Q: The target is periplasmic monoheme cytochrome c553 from Campylobacterales: MTTTKKILVSIAILGSITLFANSGESLYKACASCHGANGEKAALGKSEVIKGWDSKKVQNALHGYKDGTYGKVMKGVMKGQVARLSDEDIKALGDYIATFK
The starting design is a 79-residue minibinder: SVPEEFLELVDEMMMDFEKAMAKPDLSLEEVRRLYRKYRRKLMRHKRKNPHNPEFLDAFRQARVLLERQYREALRIIQQ

Structure prediction before any mutation:
Amino acid sequence: MTTTKKILVSIAILGSITLFANSGESLYKACASCHGANGEKAALGKSEVIKGWDSKKVQNALHGYKDGTYGKVMKGVMKGQVARLSDEDIKALGDYIATFK
Amino acid sequence: SVPEEFLELVDEMMMDFEKAMAKPDLSLEEVRRLYRKYRRKLMRHKRKNPHNPEFLDAFRQARVLLERQYREALRIIQQ
């Protein structure tokens, strides 16, 4: 009988790799000054109120601002706010905003 | 309500800052000039609308946007 395998030893590093992505909550802090802490305010007194929007509606609007196909007056404001957001950021924002009640 | 000409000013402000920040040779002088230009223009509109609560809130939001763009432009210069 061979002695046991005590070979150890593994360092089983947990296979969790922490992906560096911005959370929707963290991303929303820049939006709250105009849209309110829970999406309840009309930005600059003119935007639609976004509280009650689902994630898909938010993501479609943000993509539209980014590519210039959404909005009229205020396109520059929103394009400047969303220009550096990745697709993952936009999804995270949409999912977070959809939690507003 | 918020006057349309104020909303147009805020949009112009944001576009001017984005245009400036896209320049590879952005200078501190240019950033300070944009900041002073738009701070003065925003204050002029505030003086014209001192009694409208909806406008005063929009004015506060516009000031937040101005300060954010100013800080971002300064950060770009320091890269």
């Amino acid at each position: 009988m061979t002695t046991t395998k005590k070979i150890l030893v593994s360092i089983a590093i947990l296979g969790s790799i922490t992906l560096f992505a911005n959370s929707g909550e963290s991303l929303y802090k820049a939006c709250a000054s105009c849209h309110g802490a829970n999406g309840e305010k009309a930005a600059l007194g003119k935007s639609e109120v976004i509280k009650g929007w689902d994630s898909k509606k938010v993501q479609n609007a943000l993509h539209g601002y980014k590519d210039g196909t959404y909005g009229k007056v205020m396109k520059g404001v929103m394009k400047g706010q969303v220009a550096r957001l990745s697709d993952e950021d936009i999804k995270a924002l949409g999912d977070y905003i959809a939690t507003f009640k | 309500s918020v006057p349309e000409e104020f909303l147009e000013l805020v949009d112009e402000m944001m576009m001017d800052f984005e245009k400036a920040m896209a320049k590879p040779d952005l200078s501190l002088e240019e950033v300070r000039r944009l900041y002073r230009k738009y701070r003065r223009k925003l204050m002029r509109h505030k003086r014209k609308n001192p009694h409208n609560p909806e406008f005063l809130d929009a004015f506060r939001q516009a000031r937040v946007l101005l300060e954010r763009q100013y800080r971002e432009a300064l950060r770009i210069i320091q890269q």
How does it sit?

A: Binder helix 1 lies along target Val73 to Gly80, while helix 3 meets target Ala30, Ser33, Cys34, Lys41, Leu44 and Gln81. All structures and binding outcomes here are computed, not measured.

Q: Call the best design so far the parent sequence. Should D11Y with L65S go into affinity maturation?

A: No; the pair is predicted to undermine binding severely. Binder Asp11 hydrogen-bonds to the backbone of target Gly76 and Val77, and binder Leu65 rests against target Gln81. The mutant cannot be placed reliably, so its contacts are unknown.

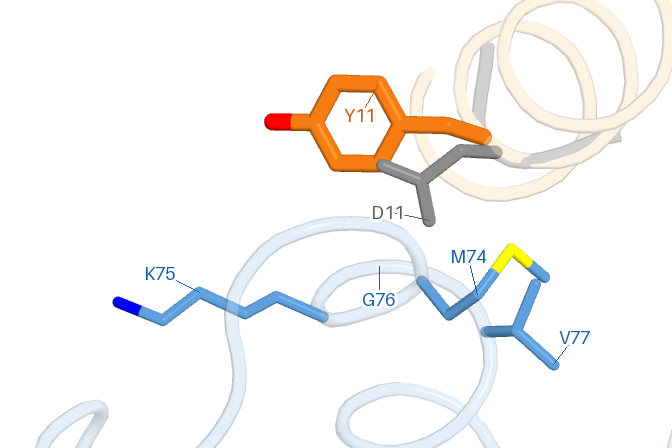
D11Y overlaid on the parent pose near target Met74 to Val77, with the old side chain gray, the new orange and target residues blue. Here and below, any dashes link polar atoms that lie close in one sampled model; the text counts only contacts that most of the models share.

Q: Does V10F with D11Y favour binding or disfavour it?

A: It disfavours predicted binding. Binder Val10 only grazes target Leu44 and Val77. Two aromatic rings may crowd this part of helix 1, but no dependable pose confirms that.

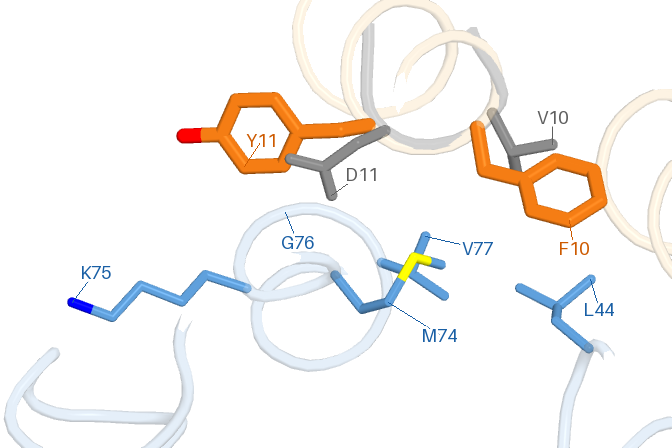
V10F and D11Y overlaid on the parent pose near target Leu44, Gly76 and Val77.

Q: Is the A58S, Q61F mutant stronger, weaker or unchanged?

A: Much weaker, by prediction, with an uncertain placement. Binder Ala58 and Gln61 both touch target Leu44, and the glutamine also meets target Cys34 and hydrogen-bonds to the Leu44 backbone. Phenylalanine's side chain cannot make that bond.

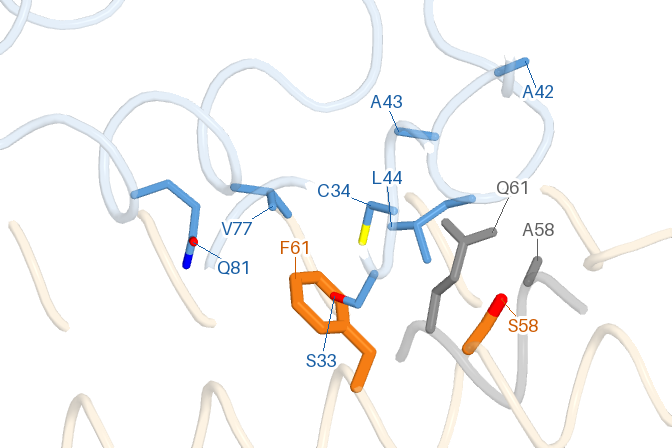
A58S and Q61F near target Cys34, Ala43 and Leu44.

Q: Does D11T with K23R do anything to binding?

A: Yes, it strengthens predicted binding, and both mutations enter the parent sequence. Binder Thr11 gives up aspartate's hydrogen bonds and just brushes target Val73, Gly76 and Val77. Meanwhile, target Lys46 gains packing from binder Val2 and a salt bridge from binder Glu4, which may compensate. Binder loop position 23 has no lasting contact either way, though neither mutation is tested alone.

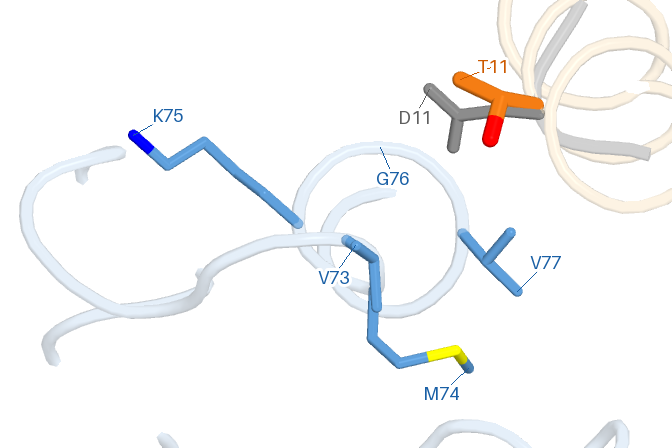
D11T near target Val73, Gly76 and Val77.

Q: Which binds more tightly, the V10L, D57W mutant or the parent sequence?

A: The parent sequence, by a wide predicted margin. There, binder Val10 touches target Leu44, and binder Asp57 forms a salt bridge with target Lys41. The mutant has no clear pose; added bulk and the lost charge could both contribute.

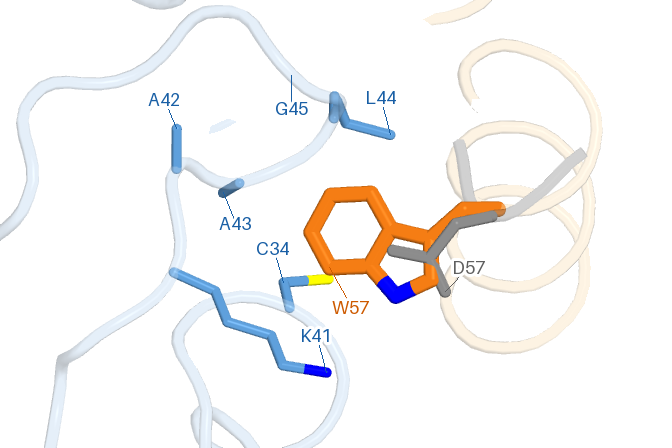
D57W near target Lys41 and Leu44.

Q: Should Q61R with R68N be carried forward?

A: No; predicted binding drops sharply, and the docking is unresolved. Binder Arg68 hydrogen-bonds to target Gln81 and the Ala30 backbone, which asparagine may be too short to span. Arginine at binder position 61 may fit poorly beside target Leu44.

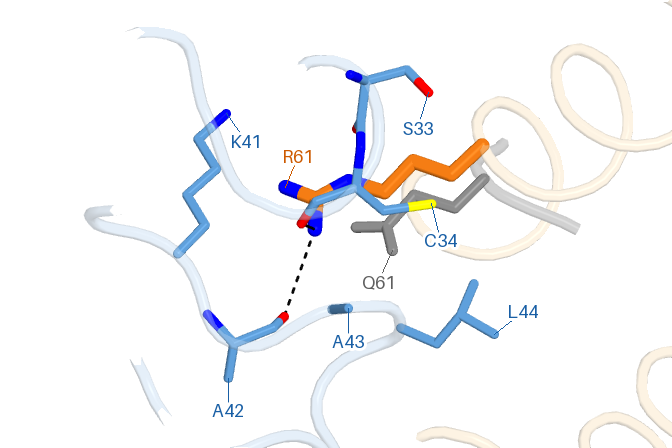
Q61R near target Cys34, Lys41 and Leu44.

Q: Does R68Q with Y70E favour binding or disfavour it?

A: It favours binding in the model, and both join the parent sequence. Binder Gln68 keeps the hydrogen bonds to target Ala30 and Gln81, suggesting that they need no positive charge. Binder Val10 gains packing against target Val77, and binder Val64 against target Ser33. Binder position 70 makes no persistent contact before or after.

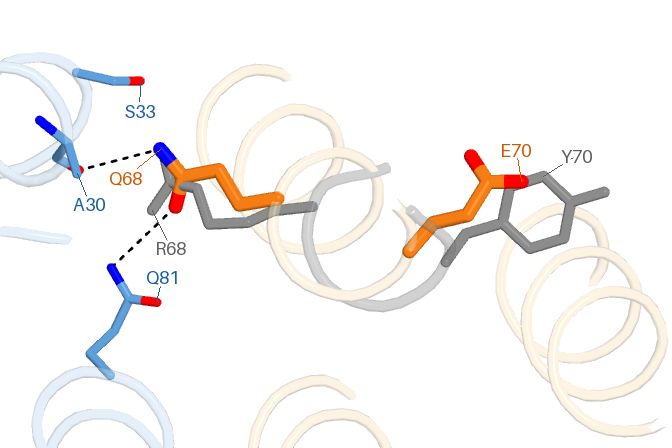
R68Q and Y70E with target Ala30, Ser33 and Gln81.

Q: Where does M14K with Q61L fall: stronger, weaker or unchanged?

A: Far weaker, as computed, with no trustworthy pose. Binder Met14 nestles against target Val77, Gly80 and Gln81, where lysine might bury a charge. Leucine at binder position 61 lacks the amide that bonds to the target backbone.

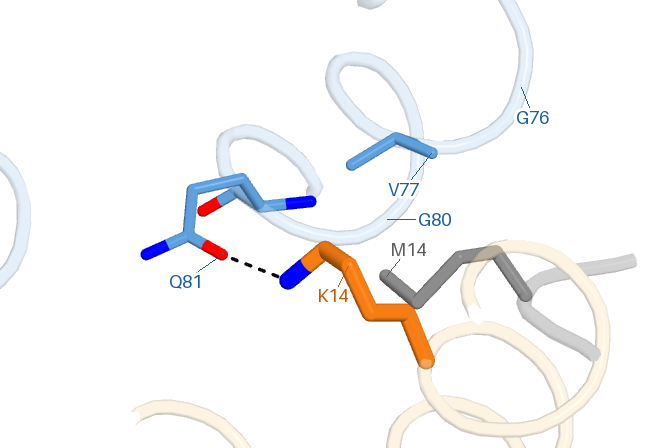
M14K near target Val77, Gly80 and Gln81.

Q: Does E18L with E72R affect binding at all?

A: Yes, it strengthens modelled binding, and the parent sequence takes both. Binder Glu18 only skims the target, whereas Leu18 packs against target Lys79 and Ala83, plausibly suiting their hydrocarbon portions. Binder position 72 trades a salt bridge with target Arg84 for a hydrogen bond to target Gln81.

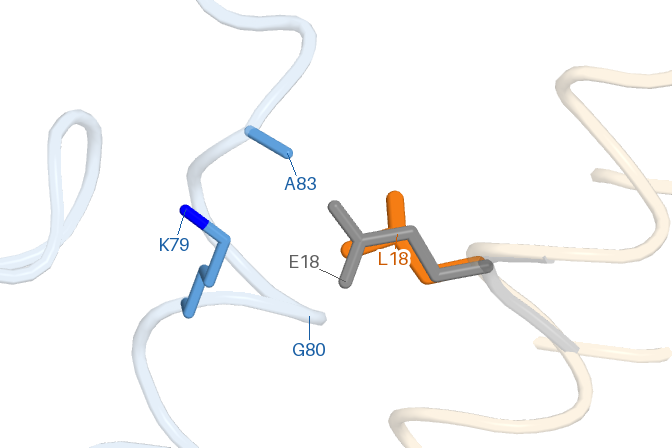
E18L near target Lys79, Gly80 and Ala83.

Q: Which binds more tightly, the M15W, A58W mutant or the parent sequence?

A: The parent sequence is expected to. Binder Met15 lies against target Gly76 and Lys79, contacts that Trp15 loses, while binder Trp58 still touches target Leu44. The binder's N-terminal contacts rearrange, and its Leu7 leaves target Lys46, so the large rings may shift helix 1.

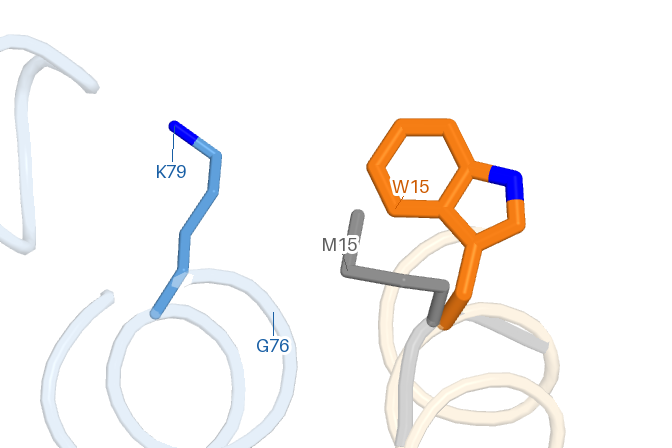
M15W near target Gly76 and Lys79.

Q: Should D57N with R72E go into affinity maturation?

A: No; it undermines predicted binding. Neutral Asn57 on the binder loses the salt bridge to target Lys41. Binder Glu72 regains its bridge to target Arg84 but drops the bond to target Gln81, and the restored bridge apparently cannot offset these losses.

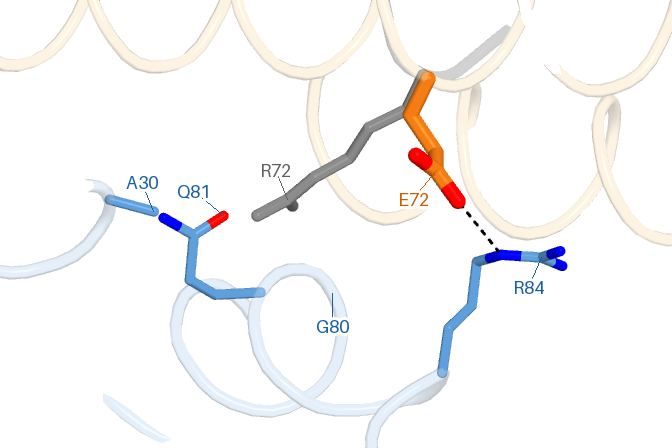
R72E near target Gln81 and Arg84.

Q: Does M15E with Q69A favour binding or disfavour it?

A: The prediction is that it disfavours binding. Binder Glu15 merely grazes target Gly76, losing methionine's packing, and binder Ala69 cannot keep glutamine's hydrogen bond to target Gln81. Either loss could matter.

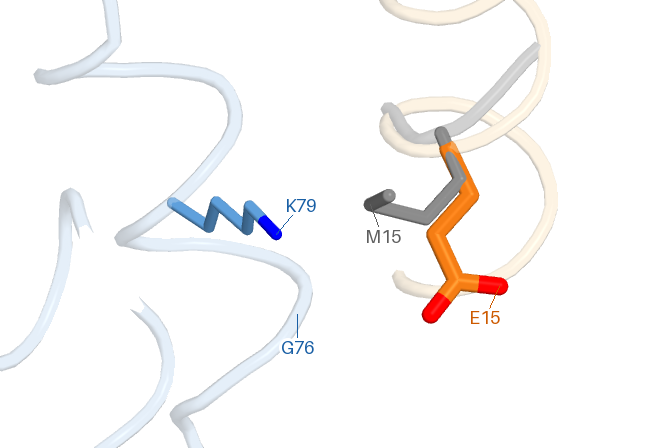
M15E near target Gly76 and Lys79.

Q: Is the Q69A, R72E mutant stronger, weaker or unchanged?

A: Much weaker in the prediction. Both binder positions lose their hydrogen bonds to target Gln81, although Glu72 pairs with target Arg84. Each mutation appears earlier in a pair with a milder decline, suggesting that the two bonds back each other up.

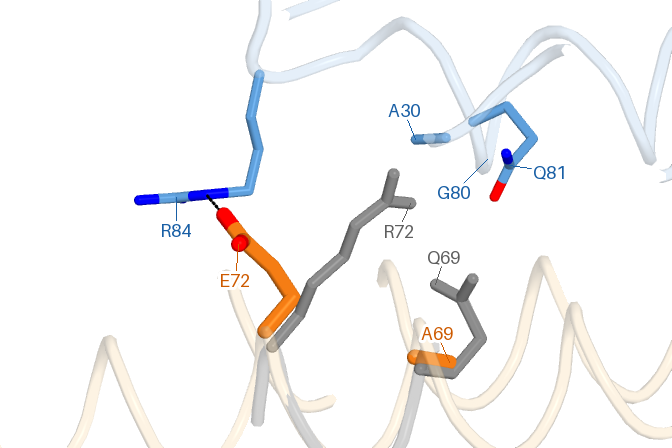
Q69A and R72E near target Gln81 and Arg84.

Q: Does L7G with Q68T do anything to binding?

A: Yes, it greatly weakens predicted binding, leaving the pose in doubt. Binder Leu7 fits against target Leu44, Lys46 and Val73; glycine removes that side chain and may loosen helix 1. Threonine at binder position 68 may not reach target Ala30 and Gln81.

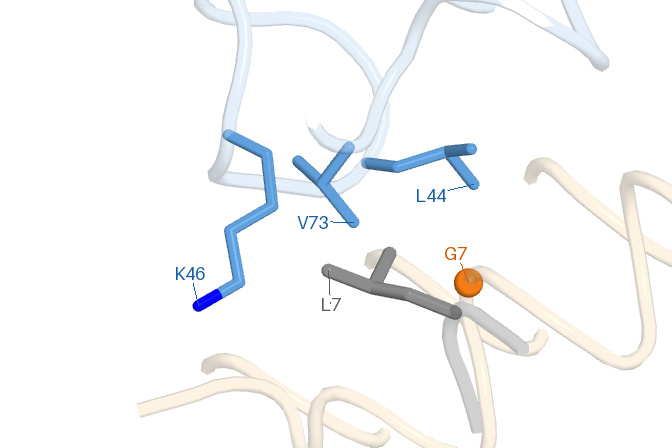
L7G near target Leu44, Lys46 and Val73.

Q: Which binds more tightly, the Q61M, Q68F mutant or the parent sequence?

A: The parent sequence, by far, as modelled. Binder Met61 contacts target Cys34, Ala43 and Leu44, and binder Phe68 contacts target Ala30 and Gln81, but both glutamines' hydrogen bonds vanish. Packing seems a poor substitute, even with a new bond from binder Arg72 to the target Gly80 backbone.

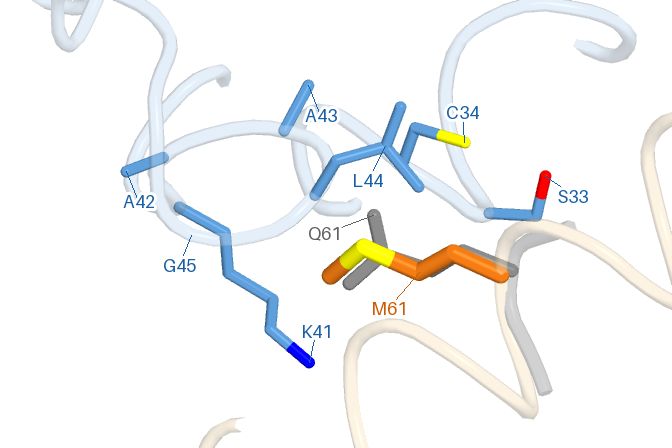
Q61M near target Cys34, Ala43 and Leu44.

Q: Does M14W with Q61Y favour binding or disfavour it?

A: It strongly disfavours predicted binding, and no reliable arrangement emerges. The rings may be too bulky where binder Met14 meets target Val77 and binder Gln61 meets target Leu44.

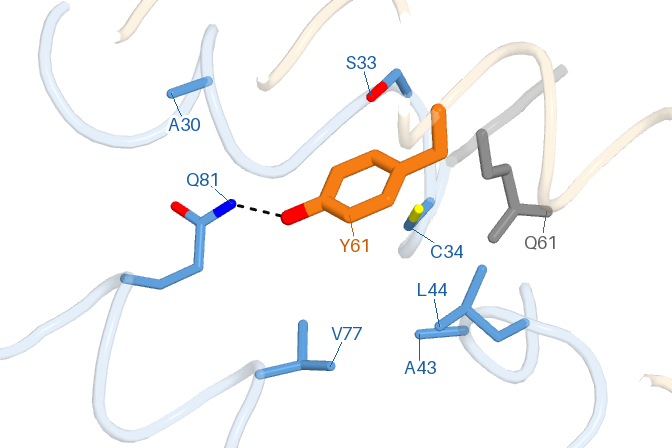
Q61Y near target Cys34, Leu44 and Val77.

Q: Which design comes out best?

A: The one carrying D11T, E18L, K23R, R68Q, Y70E and E72R. It has a confidently modelled interface and is predicted to bind far better than the start: SVPEEFLELVTEMMMDFLKAMARPDLSLEEVRRLYRKYRRKLMRHKRKNPHNPEFLDAFRQARVLLEQQERRALRIIQQ

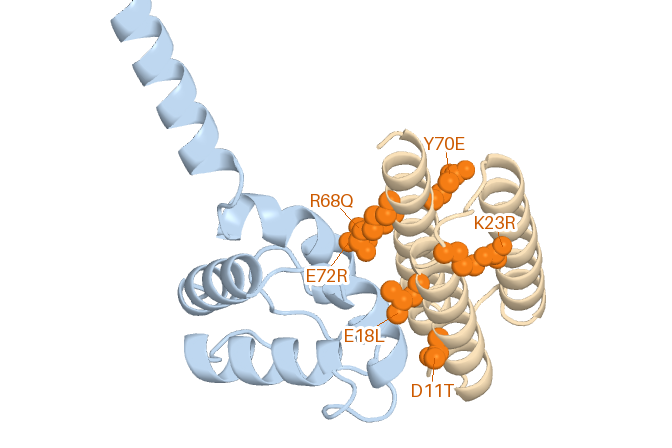
The final complex, with the target pale blue, the binder pale orange and side chains that differ from the start as orange spheres.

Q: What does this target want from a binder?

A: On binder helix 1, the predictions favour nonpolar Leu7, Val10, Met14, Met15 and Leu18 along target Val73 to Ala83, with a small Thr11 beside target Gly76.

On helix 3, they favour well-placed polar groups: binder Asp57 opposite target Lys41, binder Gln61 at the target Leu44 backbone, and binder Gln68, Gln69 and Arg72 around target Gln81.

They disfavour aromatic rings on helix 1's contact face, charges replacing its interface methionines, glycine at binder position 7, and stripping helix 3 of hydrogen bonds. Every mutant that replaces binder Gln61 fares far worse, though the mutations all come in pairs, so each position's role remains an inference.